# Side-chain substitutions in a minibinder against an MPN domain-containing protein

A protein surface that mixes exposed hydrophobic groups with charges of both signs poses a double problem. A binder must cover the nonpolar side chains closely, while offering the neighbouring polar groups something in exchange for the water they lose. The site considered here, on an MPN domain-containing protein from unclassified Nitrospirota, is such a surface, with aromatic rings lying among lysine, arginine and acidic residues.

Target sequence: MGPESFREMVEHLRAHAPNEACGILAGRDGRVVRVYPMTNVEPTPYSYFMDPKEQFAVMKEMRKEGLSLVGIYHSHPCTTPYPSRKDRDLAFYPEAATVIVSFRDPGEPEARAYRIVEDRVTPIPIIVPGSPGRVGEKSEKLSAA

Starting binder sequence: MSEQEKIDEAGDLAFLIYPTASNLVYDYIDWRSGEISKEEYERRKKTSLQLLKDLGSMLMAVLNA

This is the structural model for those sequences.
Amino acid sequence: MGPESFREMVEHLRAHAPNEACGILAGRDGRVVRVYPMTNVEPTPYSYFMDPKEQFAVMKEMRKEGLSLVGIYHSHPCTTPYPSRKDRDLAFYPEAATVIVSFRDPGEPEARAYRIVEDRVTPIPIIVPGSPGRVGEKSEKLSAA
Amino acid sequence: MSEQEKIDEAGDLAFLIYPTASNLVYDYIDWRSGEISKEEYERRKKTSLQLLKDLGSMLMAVLNA
């Protein structure tokens, strides 16, 4: 994903701390070209539920513009970026990445991506060309193979 | 709207109804396990029931278009 998209995602999530926030990453061939910040209808520090009416509107826009779902993102304001049981159980898009940004250390946000199929969690890389690396994000993505 | 677009949109709405209903179950479990208060559970329940009503109405609007 491009550095602008990555920054947009992180700043959206940061603005909603200490509550979880969420959004959609859209693009082509696994390459993010658009970020859709979305409404968390259950704003708490430990869970989220994305507004399904907003999801529908975004699905329509993506289809109209030839974009596909690359990922669904959300924040963990207080915990590690590993998906919770609820995150795993409600992961209904197995071909999309689940992207989690942890603000456990607010000065060093930690982004991780996973593929979740049923109860299986597989790390996948986040590639941000030409951006200053964030602590830990590149090292954890190399294990997806 | 083409017939394929109607089918796609209706499919998307039907797909979104299931997670919305499932979330009610997780909220109930969270309440009964003590992770959220009764007041918070009731608030989430009210929101989720309204979302289900809205999605059903949207689905019928698409099918009737």

The binder is a 65-residue minibinder that meets the target with two helices. Each step makes one substitution in the baseline, meaning the best design up to that point. All structures and binding effects described here are computed, and none is an experimental measurement.

## Step 1: E9Q

On this prediction, E9Q would leave binding essentially as it is. E9, in the binder's first helix, lies against target F56 and K60 without forming a salt bridge to the lysine. Glutamine has nearly the same shape and keeps both contacts, which suggests that the charge contributes little here. The starting design remains the baseline.

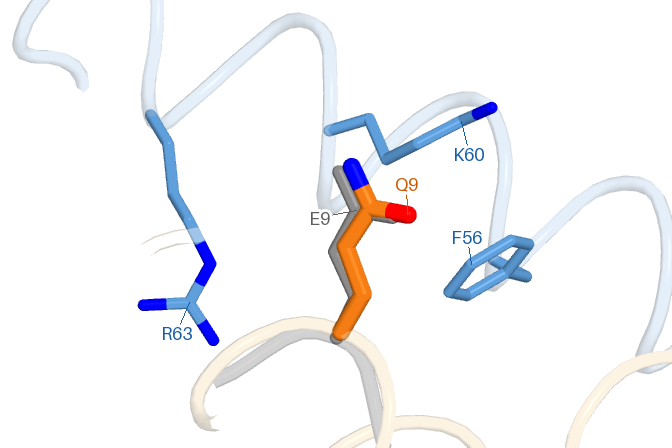
The E9Q site with target F56, K60 and R63, showing the old side chain in gray, the new one in orange and the target's residues in blue. Dashes in these pictures mark polar contacts in a single prediction; the text counts only contacts that most of the models share.

## Step 2: D54N

Evaluated against the target, variant D54N shows a predicted loss in affinity. D54, in the second helix, rests against target K53 and forms a salt bridge with it, whereas asparagine only grazes the lysine. Because the two side chains are similar in size, the missing charge is the likely cause. The baseline keeps D54.

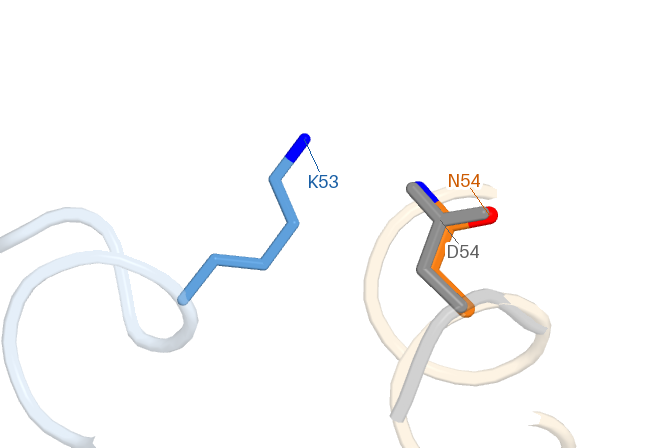
Binder substitution D54N beside target K53.

## Step 3: Y26R

The predicted outcome of Y26R is a gain in binding. In the first helix, Y26 donates a hydrogen bond to target D89 and lies against D89 and L90. Arginine gives up L90, but forms a salt bridge with D89 and adds contact with target K86, despite coming near the like charge of target R85.

The surroundings also adjust. Binder S22 reaches target F92, binder N23 reaches L90 and binder D27 pairs with K86, while binder P19 loses contact with target F49. The new charge pairs plausibly account for the gain, although their share cannot be separated from that of the altered packing. Y26R is carried forward as the baseline.

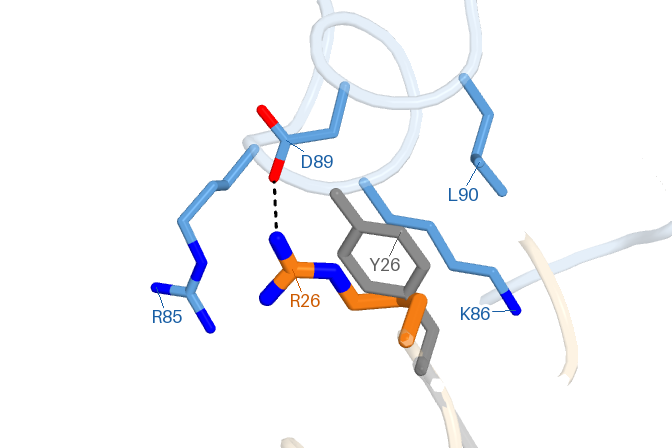
Binder substitution Y26R with target R85, K86, D89 and L90.

## Step 4: D8N

According to the model, D8N would make binding no different. D8, early in the first helix, forms a salt bridge with target R63, and asparagine retains the contact without the charge pairing. The same chemical change is costly at binder position 54, so salt bridges evidently differ in value. Here binder D12 also pairs with R63 and may be sufficient. The baseline is unchanged.

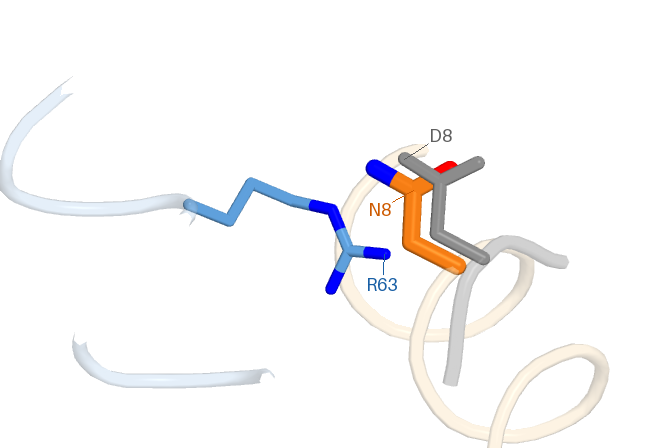
Binder substitution D8N beside target R63.

## Step 5: L16A

For variant L16A, the prediction is a large loss in affinity. L16 projects from the first helix into a patch formed by target P52, Q55, F56 and M59, of which alanine reaches only P52. Binder D12, T47 and D54 also lose packing against target M59, V41 and K53, respectively.

A new salt bridge from binder E9 to target K60 and renewed contact between binder P19 and target F49 do not compensate. The shortened side chain probably leaves a largely nonpolar space unfilled, and the baseline retains leucine.

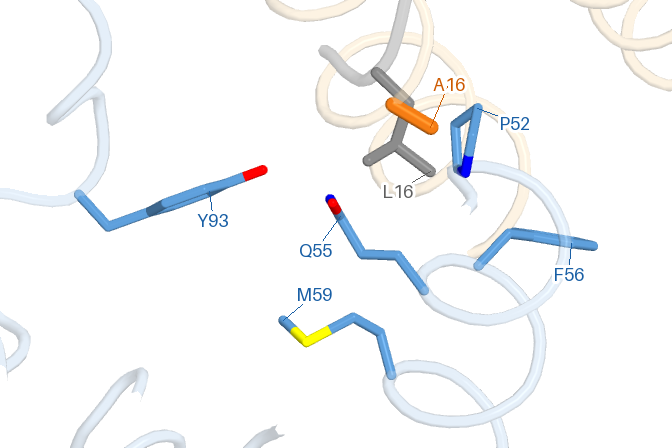
Binder substitution L16A with target P52, Q55, F56, M59 and Y93.

## Step 6: E35L

The computed outcome of E35L is no real change in binding. Position 35 lies in the loop between the binder's helices, where neither glutamate nor leucine makes a persistent contact with the target. A hydrophobic side chain offers little without a surface to cover, and the substitution is not adopted.

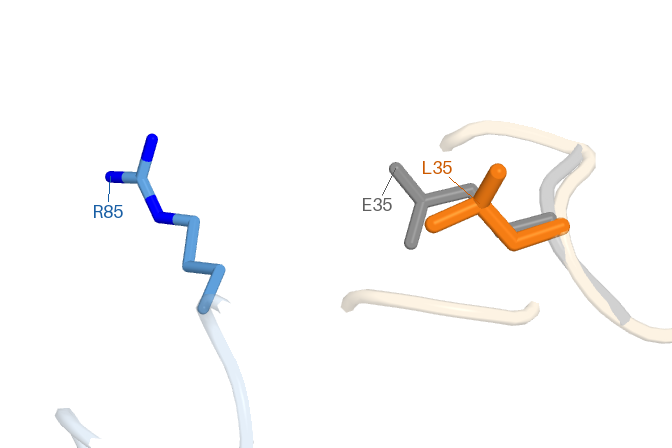
Binder substitution E35L, shown with target R85.

## Step 7: L13M

On this prediction, L13M would weaken binding. L13, in the first helix, lies against the ring of target F56. Methionine also touches that ring, and binder E9 gains a salt bridge with target K60, so the contacts alone do not explain the loss. One possibility is that branched leucine fits more snugly than the longer, more flexible methionine. L13 stays in the baseline.

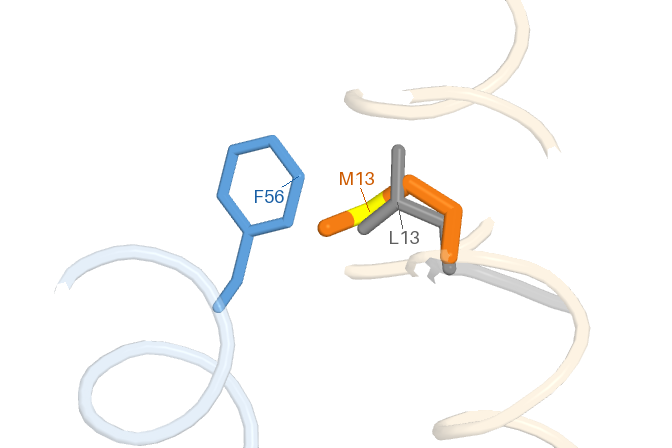
Binder substitution L13M beside target F56.

## Step 8: R44Y

Variant R44Y shows no appreciable change in predicted affinity. R44, in the second helix, forms a salt bridge with target E42 and a hydrogen bond with target S47, but sits near the positive charge of target K86. Tyrosine gives up both bonds, removes the like-charge approach and lies against target E42 and T44.

Elsewhere, binder P19 and L51 gain contact with target F49 and K53, respectively, while binder T47 leaves target V41. These gains and losses appear to cancel, and the baseline keeps arginine.

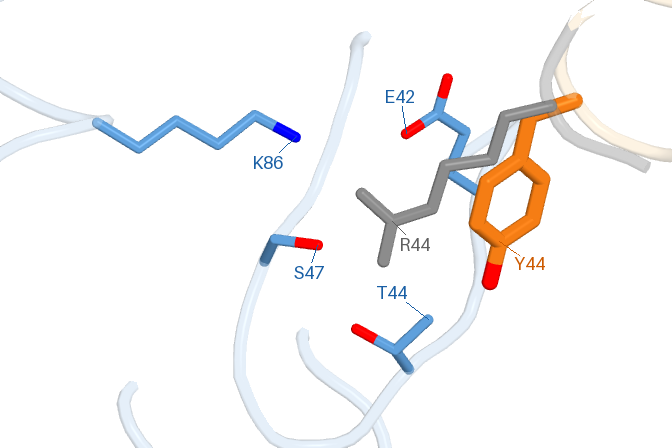
Binder substitution R44Y with target E42, T44, S47 and K86.

## Step 9: E35N

The modelled outcome of E35N is no real change in binding. Like the glutamate it replaces, asparagine in this binder loop finds no lasting partner on the target. A neutral polar residue thus serves about as well as a charged or hydrophobic one, and the baseline stands.

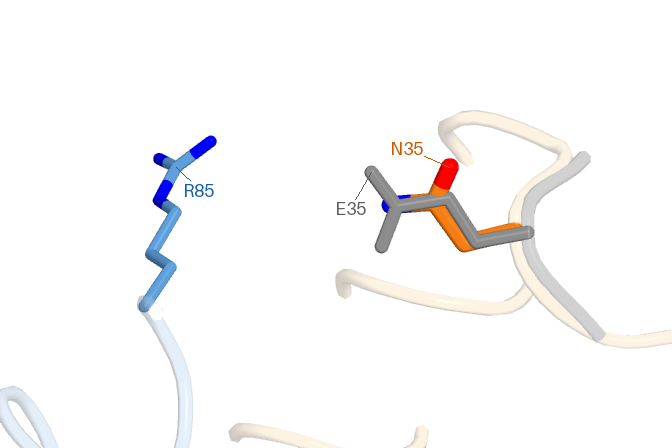
Binder substitution E35N, shown with target R85.

## Step 10: L16Q

By this calculation, L16Q would make binding much weaker. Glutamine keeps leucine's contacts with target P52 and Q55 and adds a hydrogen bond to target Y93, but it loses F56 and M59. Binder D12 also loses contact with M59, while binder E9 pairs with target K60.

The two partners lost at position 16 are both hydrophobic, which suggests that a hydrogen bond is poor compensation for uncovering them. The substitution is not carried forward.

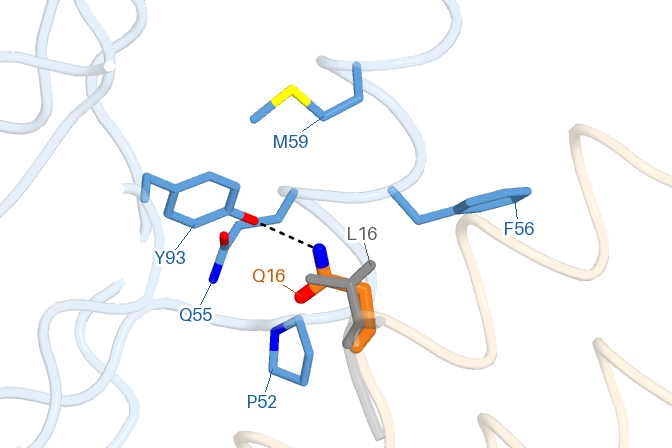
Binder substitution L16Q with target P52, Q55, F56, M59 and Y93.

## Step 11: E40D

Assessed against the target, variant E40D has about the same predicted affinity as the baseline. E40, in the second helix, only brushes target T44, and the shorter aspartate makes no regular contact. The hydrogen bond from binder R44 to target S47 also disappears, implying that neither interaction matters much. E40 is retained.

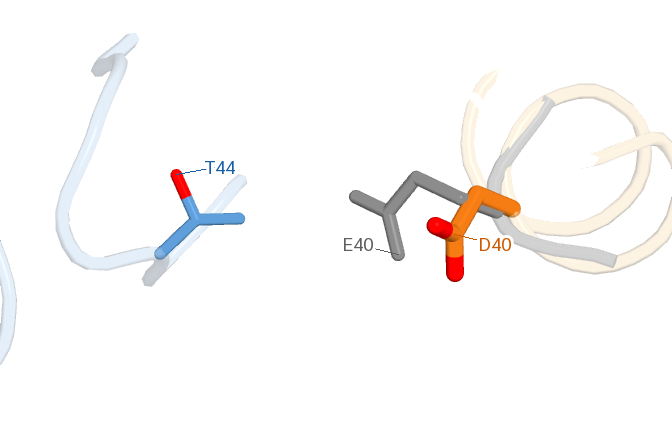
Binder substitution E40D near target T44.

## Step 12: Y18Q

The predicted outcome of Y18Q is no real change in binding. Y18, in the first helix, touches target F92, and glutamine does the same. An aromatic ring therefore seems unnecessary at this position, perhaps because binder F15, P19 and S22 also meet F92 in the baseline. That baseline is kept.

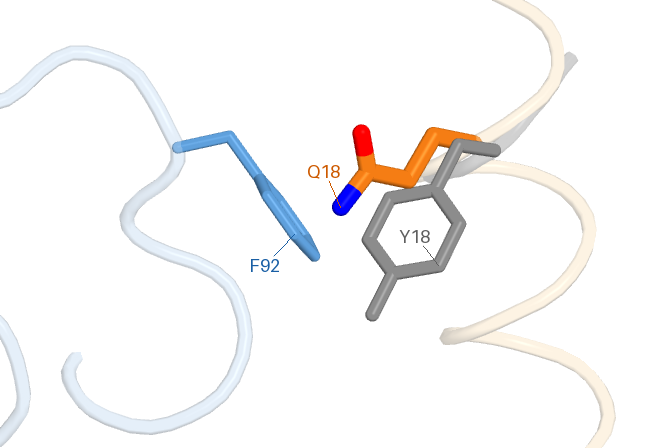
Binder substitution Y18Q beside target F92.

## Step 13: L16F

On this prediction, L16F would make binding far weaker. Phenylalanine touches the same target residues as leucine: P52, Q55, F56 and M59. However, binder D12 loses target M59 and binder N23 loses target L90, while binder L51 gains target K53.

The larger, rigid ring may disturb how the first helix sits. Taken with the alanine and glutamine variants, this suggests that position 16 depends on size and shape as well as hydrophobicity. Leucine remains in the baseline.

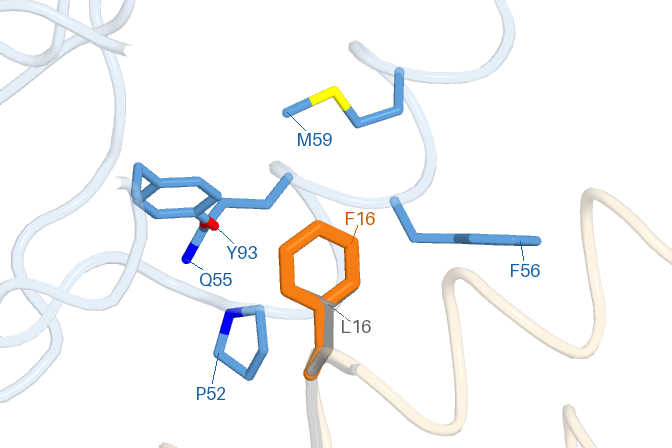
Binder substitution L16F with target P52, Q55, F56, M59 and Y93.

## Step 14: D8K

For variant D8K, the model gives no clear change in affinity. Lysine still lies against target R63, although the salt bridge made by aspartate is gone. Tolerance of both charge removal and charge reversal indicates that the charge at binder position 8 counts for little. The baseline is unchanged.

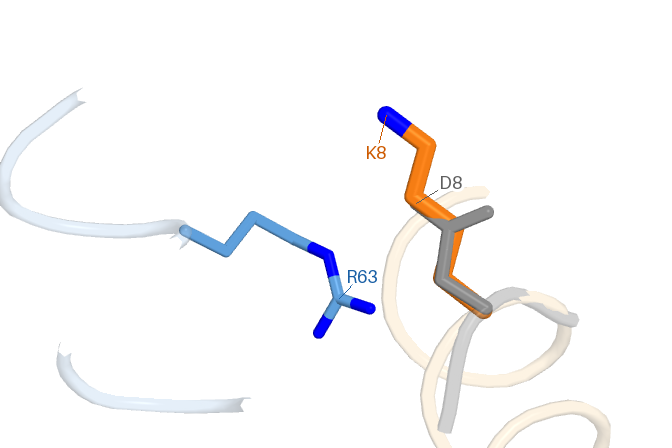
Binder substitution D8K beside target R63.

## Step 15: L13Y

The computed outcome of L13Y is a large loss of binding. Tyrosine maintains contact with target F56, but binder M58 loses its own contact with that ring, and binder D8 loses its salt bridge with target R63. Binder E9 exchanges packing against target K60 for a salt bridge.

Since the charge of D8 appears dispensable, crowding around F56 is the more plausible cause. Both replacements at position 13 are consistent with a space best fitted by leucine, which the baseline keeps.

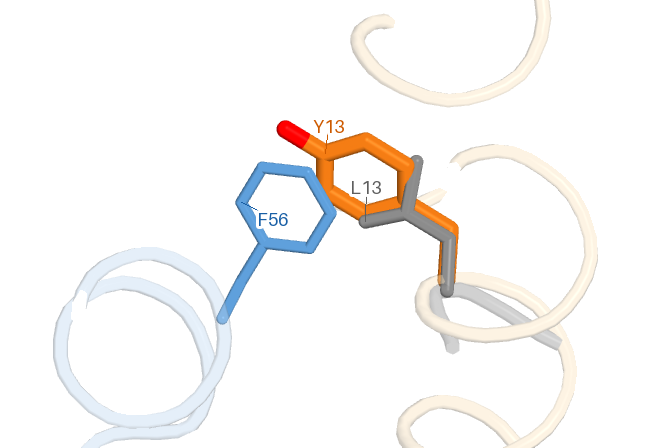
Binder substitution L13Y beside target F56.

## Step 16: N23S

According to the model, N23S would weaken binding. From the first helix, N23 forms hydrogen bonds with target E42 and K86 and lies against target F49 and L90. Its amide can both donate and accept hydrogen bonds, which suits these oppositely charged partners.

Serine retains only F49, probably because it is too short to span the site. Binder T20 and S22 also lose contact with target F49 and F92, respectively. N23 is retained.

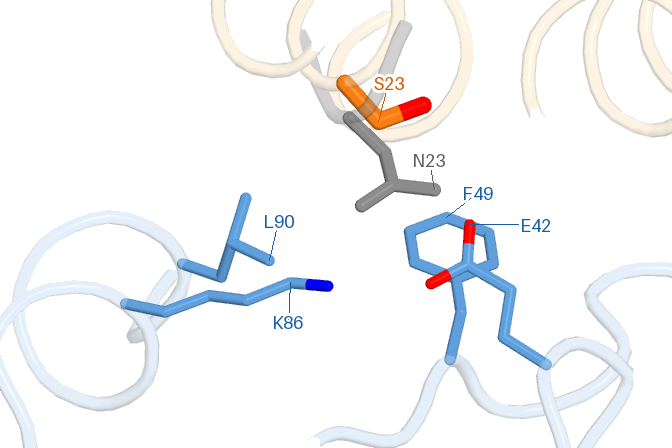
Binder substitution N23S with target E42, F49, K86 and L90.

## Step 17: P19Q

Against the target, variant P19Q shows a predicted gain in affinity. In the baseline, P19 of the first helix touches only target F92. Glutamine preserves this contact and extends to target Y93, packing against it and forming a hydrogen bond.

Glutamine at binder position 16 also bonds to Y93, but sacrifices hydrophobic contacts, whereas here the bond is simply added. Replacing proline also restores a backbone amide hydrogen, which may help the helix. P19Q joins Y26R in the baseline.

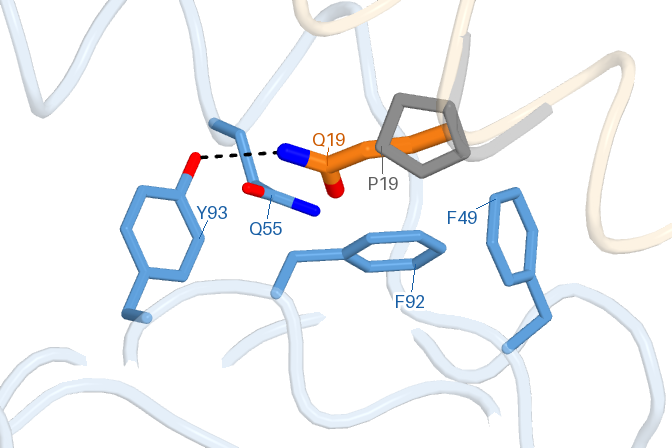
Binder substitution P19Q with target F49, Q55, F92 and Y93.

## Step 18: E35Q

The predicted outcome of E35Q is no real change in binding. In the current baseline, loop residue E35 forms a salt bridge with target R85, while glutamine makes no sustained contact. Binder R26 no longer lies close to the like charge of R85, and binder L51 gains contact with target K53. The salt bridge is either worth little or offset by these shifts, and E35 is kept.

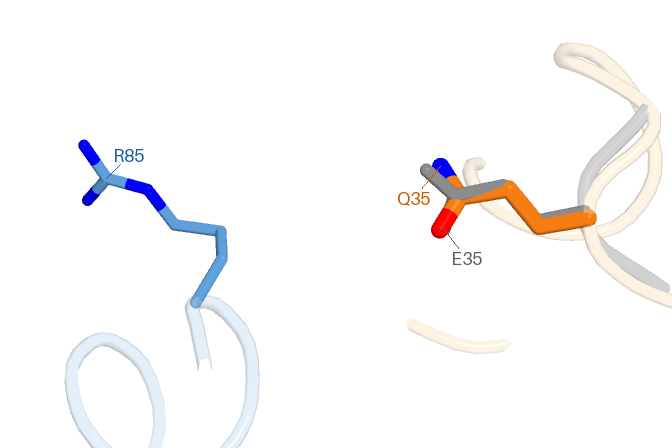
Binder substitution E35Q, shown with target R85.

## The final design

The best design is Y26R/P19Q. It is predicted to bind far more strongly than the starting design, and its interface is modelled with confidence.

Final binder sequence: MSEQEKIDEAGDLAFLIYQTASNLVRDYIDWRSGEISKEEYERRKKTSLQLLKDLGSMLMAVLNA

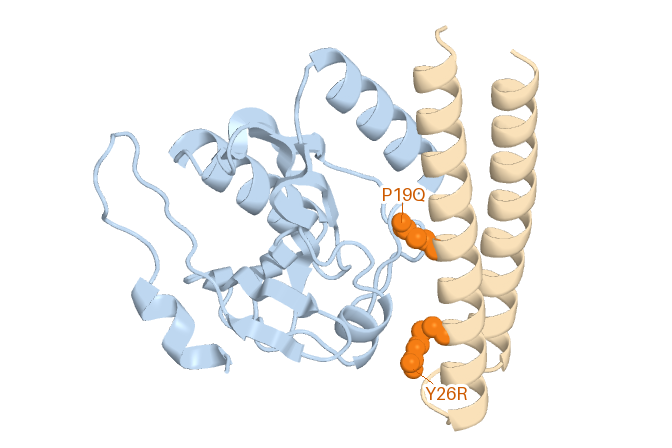
The final complex, with the target in pale blue, the binder in pale orange and the substituted side chains R26 and Q19 as orange spheres.

## What the target asks of a binder

The predictions favor leucine at binder positions 13 and 16, against the hydrophobic patch around target F56. Around this core they favor polar side chains matched to particular partners. These are glutamine at 19 for target Y93, asparagine at 23 for target E42 and K86, arginine at 26 for target D89, and aspartate at 54 for target K53.

Binder positions 8, 9, 18, 35, 40 and 44 tolerate the replacements examined, even where a salt bridge is lost. Other contacting residues, including binder D12, F15 and M58, are not varied, so their importance remains open. The changes to avoid, on these predictions, are a smaller, polar or aromatic residue at 16, methionine or tyrosine at 13, a shortened side chain at 23, and loss of the negative charge at 54.